# Designing a nanobody against structural protein P5

The target was the bacterial structural protein P5, in a sequence that may represent just one domain.

Target sequence: MTKPTRAPRGIRNHNPGNLEDNNTPWLGRAGNDGRYLIFTRPEYGLRALYKVLLTYRYKYNVNTVEGILHRWAPPVENDTNAYVKHVAQKLGVLPHTPLSMEDYPALVKAIVLHENGVQPYSDEVIAHAIALAR

The site combined target loop residues, notably G17 to N23, G34 to Y36, P74, V76 and E77, with helical residues including Y56, R71 and W72. The binder was a 115-residue nanobody, numbered sequentially here rather than by an antibody convention.

Starting binder: QVQLQESGGGLVQAGGSLRLSCAVSGITFSPYRMYWYRQAPGKQRELVAIIYTDGETKYADSAKGRFTISRDNTKNTVYLQMDNLKPEDTAVYYCNANNRADKYWGQGTQVTVSS

Every structure and binding effect described here was computed, not measured. Each variant was built on and compared with the reference, the best design up to that point.

## The charged contacts

The R33M/K58R/R100W variant was predicted to bind the target worse than the starting design. Binder R33 in CDR1 had formed salt bridges with target E20 and E77, while K58 in CDR2 had only grazed E77. Binder R100 in CDR3 had lain against target L19 and W72 and paired with E115. The variant could not be placed reliably, so the cause was uncertain, though neither methionine nor tryptophan can form a salt bridge.

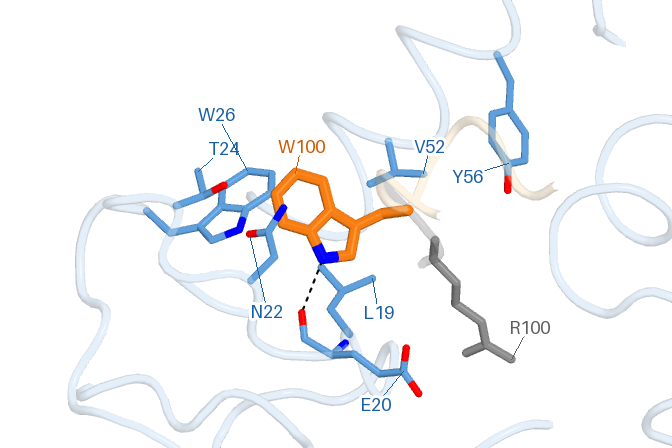
Binder R100W near target L19, E20 and Y56, with the old side chain gray, the new one orange and target residues blue. Throughout, dashed lines are the polar contacts of just the one model drawn; some don't hold up in repeat predictions, and the text doesn't count them.

The D54W/K58H variant seemed, in the prediction, to bind less strongly than the reference. Binder D54 in CDR2 had paired with target R35, and K58 was again peripheral. No dependable pose emerged. Losing the acid was a plausible cause, but the mutations were not separated.

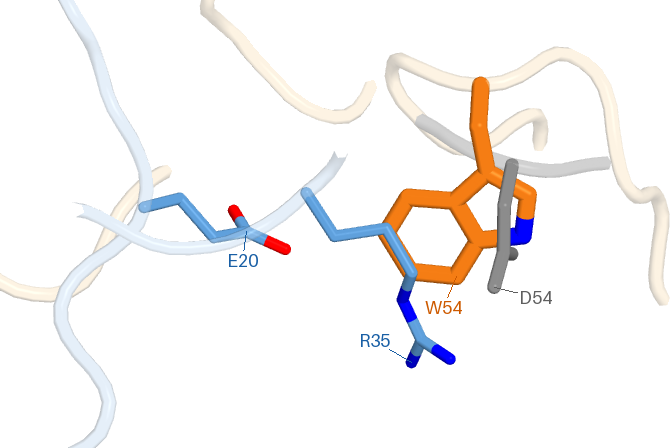
Binder D54W with target E20 and R35.

The R33L mutation compromised predicted affinity. Leucine's position remained unresolved, but this change stood alone, which suggested that the acidic target pair E20 and E77 needed a positive partner.

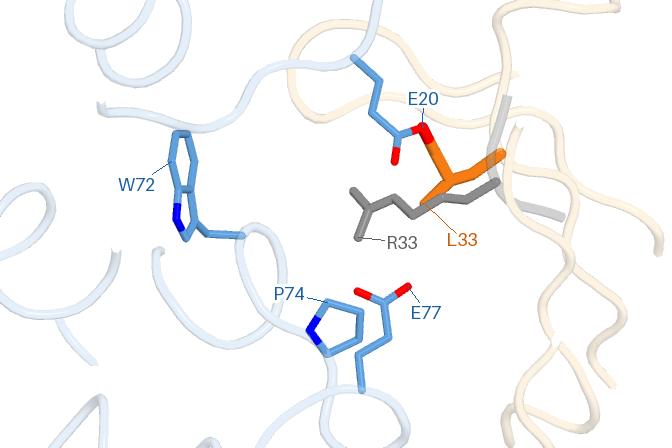
Binder R33L among target E20, W72, P74 and E77.

## CDR1 and the target's asparagine loop

Introduced into the reference, T28F/Y32N produced a loss in predicted binding. Binder T28 had brushed target N23, and Y32 had rested on N22. Without a trustworthy model of the variant, the added bulk at 28 could not be distinguished from the lost ring at 32.

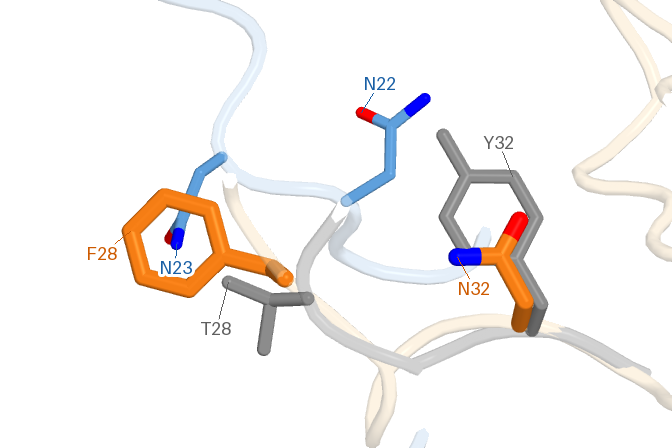
Binder T28F/Y32N beside target N22 and N23.

P31F/T53S/K58N was a setback for computed binding. Binder P31 had sat against target D21 and N22, whereas T53 in CDR2 lay at the fringe of G34 and R35, and K58 at the fringe of E77. Again the pose was too uncertain to explain the result.

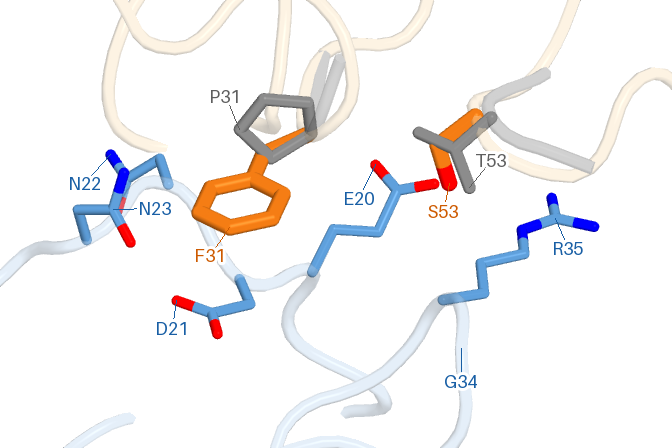
Binder P31F/T53S, laid onto the earlier pose, near target D21, N22, G34 and R35.

The P31G variant was predicted to bind better, and it became the reference. Glycine gave up most of proline's contact with target D21 and N22. Elsewhere, binder T28 settled against target N22, T53 hydrogen-bonded to E20, and D102 formed a salt bridge with K59. Removing the rigid ring may have let the surrounding binder fit more closely.

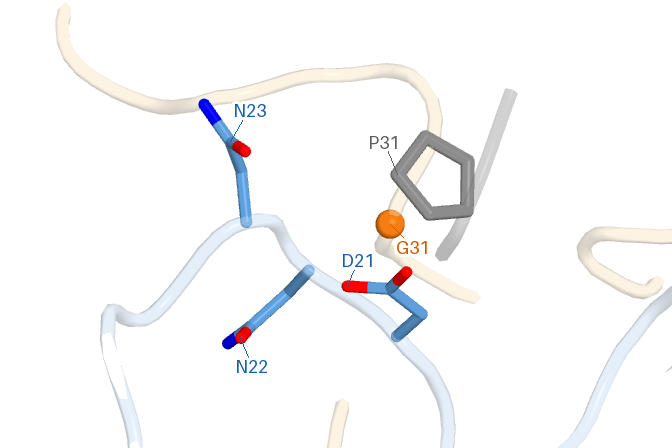
Binder P31G beside target D21, N22 and N23.

## CDR3 and the helical face

The D102Q variant was predicted to bind less strongly than the reference and was dropped. Binder D102 had paired with target K59 and hydrogen-bonded to Y60, but glutamine kept only a glancing contact with Y60. The negative charge, or aspartate's shorter reach, apparently mattered.

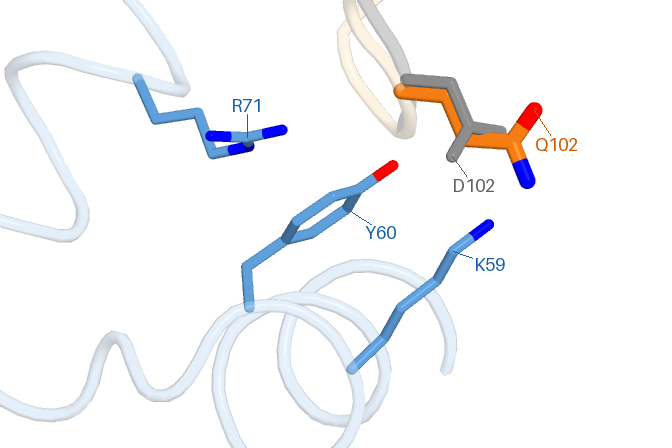
Binder D102Q with target K59, Y60 and R71.

The R100K/K103E mutations boosted predicted affinity, and both were carried forward. Binder K100 retained arginine's packing on target L19 and W72 and its hydrogen bonds with Y56 and the W72 backbone, but lost the links to G17 and E115. Binder K103 had pressed against the like-charged target R71, which E103 merely skirted. Binder A101 also gained packing on target V52 and a backbone hydrogen bond to R71. Relief of repulsion was a reasonable explanation, although neither mutation was tested alone.

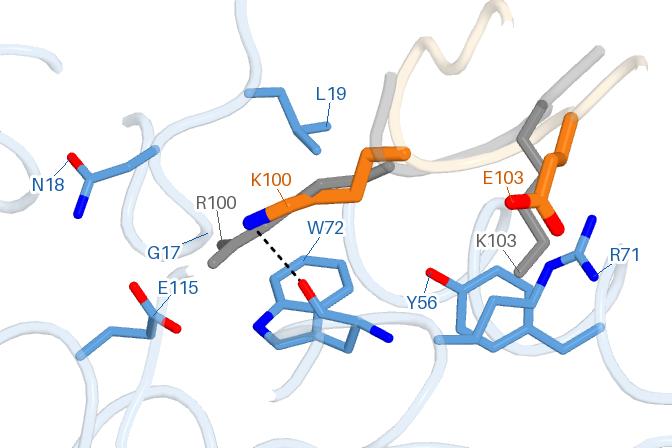
Binder R100K/K103E near target L19, Y56, R71, W72 and E115.

## Around target E20, N22 and R35

Introduced into the reference, G31F/T53M produced a large loss in predicted binding. Where glycine had made little contact, binder F31 lay across target D21, N22 and N23. Binder M53 traded threonine's hydrogen bond to target E20 for packing on E20 and R35. The pose shifted, and target E77 lost its salt bridge with binder R33 and its hydrogen bond with binder Y35. Those losses may have outweighed the new packing.

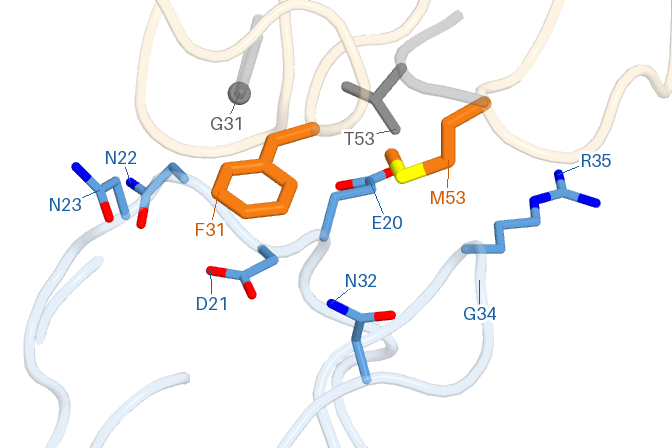
Binder G31F/T53M near target E20, D21, N22, N23 and R35.

G31F alone was a setback for computed binding. The ring rested on target N22 and N23, and the binder gained packing on P74 and V76, but hydrogen bonds from binder Y35 to target E77 and from binder T53 to target E20 disappeared. Bulk at 31 thus seemed to disturb distant polar contacts. The predicted loss was smaller than before, implying that T53M had added to the damage in that setting.

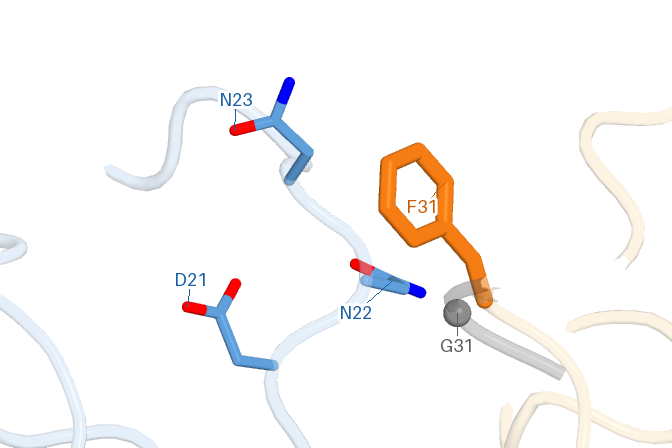
Binder G31F against target D21, N22 and N23.

The D54E/N99Y/K100R variant was expected to bind worse than the reference. Binder E54 kept the salt bridge with target R35, but the longer acid came close to target E20. In CDR3, Y99 replaced a faint contact with target N22 by packing on E20 and N22 and hydrogen bonds to W26 and the E20 backbone. Binder R100 bonded to the backbone of target G17 instead of W72. Meanwhile binder E56 lost target R35, and binder A101 lost its hydrogen bond to R71. No single mutation could be blamed.

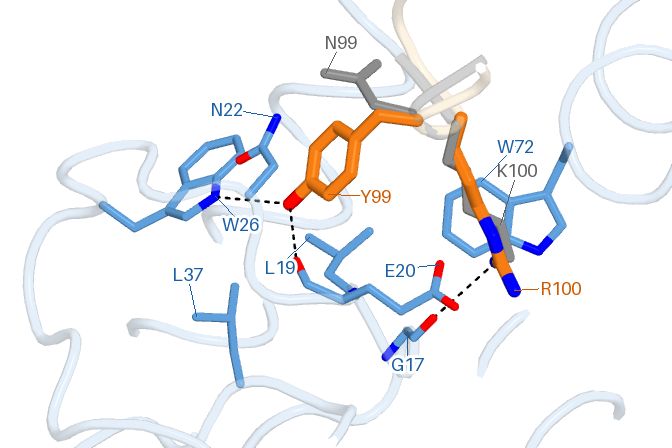
Binder K100R/N99Y near target G17, L19, E20, N22, W26 and W72.

The Y52E/T53M/N99T variant appeared in the model to bind far more strongly, and became the reference. Binder Y52 in CDR2 had lain against target R35 and hydrogen-bonded to E77; glutamate instead formed a salt bridge with R35, despite sitting near the acidic E77. Binder M53 exchanged its predecessor's hydrogen bond for packing on target E20, R35 and Y36, and T99 fitted against E20 and N22. Binder G26, I27 and T28 also closed on target N23, through backbone hydrogen bonds and packing. The gain belonged to the combination, and methionine's value at 53 apparently depended on its surroundings.

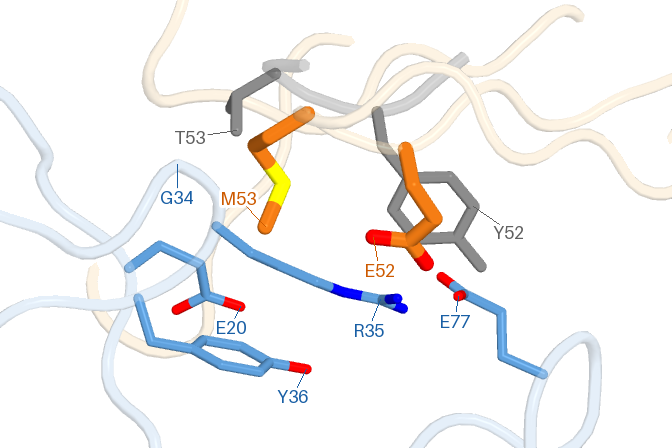
Binder Y52E/T53M with target E20, R35, Y36 and E77.

## From the N23 edge across to E77

The G31F/Y32F/T99N mutations severely compromised predicted affinity. Binder F31 reached target D21, G34 and R35, where glycine had only skimmed E20 and D21. Binder F32 stayed on target N22 but lacked the hydroxyl to bond to the N23 backbone, and N99 kept E20 while losing N22. The hold of binder residues 26 to 28 on target N23 also vanished, consistent with a poorly seated CDR1.

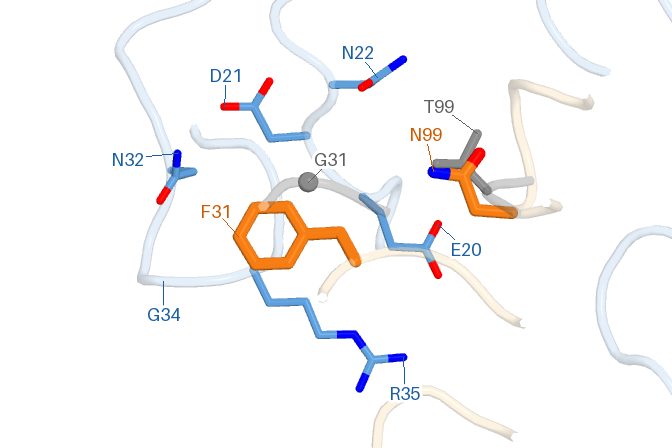
Binder G31F/T99N near target E20, D21, N22, G34 and R35.

Introduced into the reference, E52S produced a loss in predicted binding. Serine lay against target V76 and E77, no longer pairing with R35. Binder E103 gained a salt bridge with target R71, but hydrogen bonds from binder T28 to target N23 and from binder Y35 to target E77 were lost. Glutamate's attraction to R35 seemed worth its proximity to E77.

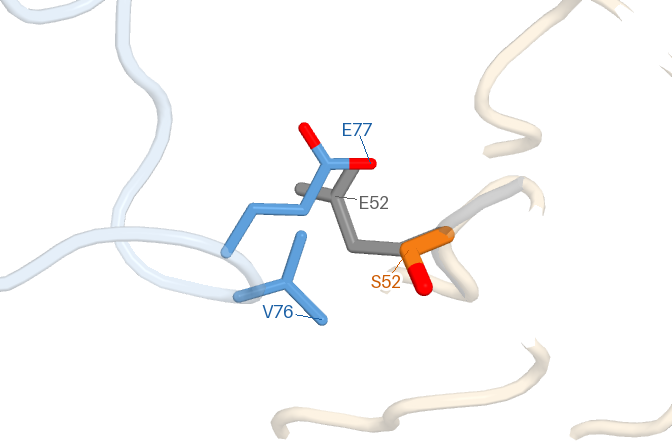
Binder E52S with target V76 and E77, the old binder laid onto the new pose.

G31I/R33F was a major setback for computed binding. Binder I31 leaned on target N22, unlike glycine, and F33 met P74 in place of arginine's salt bridges to E20 and E77. Binder residues 26 to 28 again let go of target N23. The mutations were not separated, but each echoed an earlier loss.

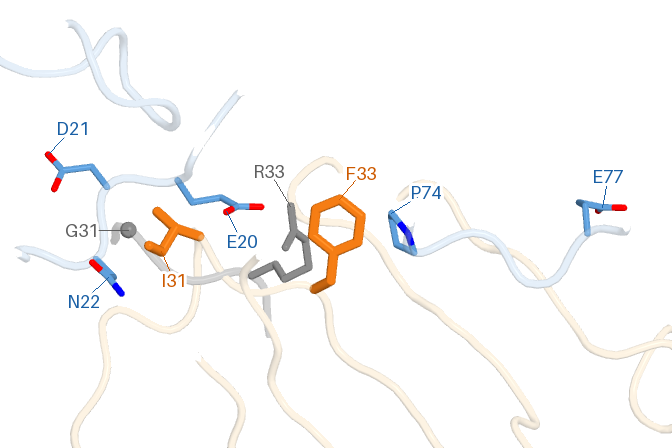
Binder G31I/R33F near target E20, N22, P74 and E77.

## The whole interface

The best design carried P31G/Y52E/T53M/N99T/R100K/K103E. It was predicted to bind far better than the start, with a confidently modelled interface.

Final binder: QVQLQESGGGLVQAGGSLRLSCAVSGITFSGYRMYWYRQAPGKQRELVAIIEMDGETKYADSAKGRFTISRDNTKNTVYLQMDNLKPEDTAVYYCNANTKADEYWGQGTQVTVSS

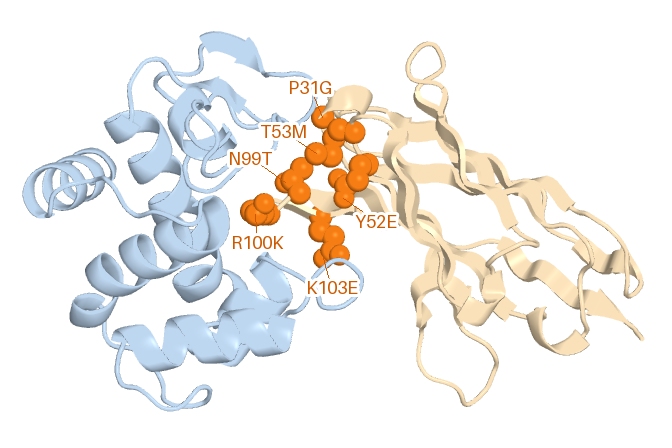
The final complex, with the target pale blue, the binder pale orange and side chains that differ from the start as orange spheres.

The predictions favored complementary charge at this site: binder R33 bridging target E20 and E77, and binder acids at 52, 54 and 56 around target R35. They also favored glycine at binder 31, with Y32 and residues 26 to 28 against target N22 and N23. Binder Y35, L47 and I50 covered target V76 and E77.

In CDR3, the favored design had a long basic side chain at 100 along target L19, E20 and W72, and aspartate at 102, which ended up against target N22. Binder M53, T99 and E103 were supported only as parts of combinations. The models argued against bulk at binder 31, hydrophobic replacements for R33, removing the acids at 52 or 102 and, more tentatively, placing a positive charge beside target R71.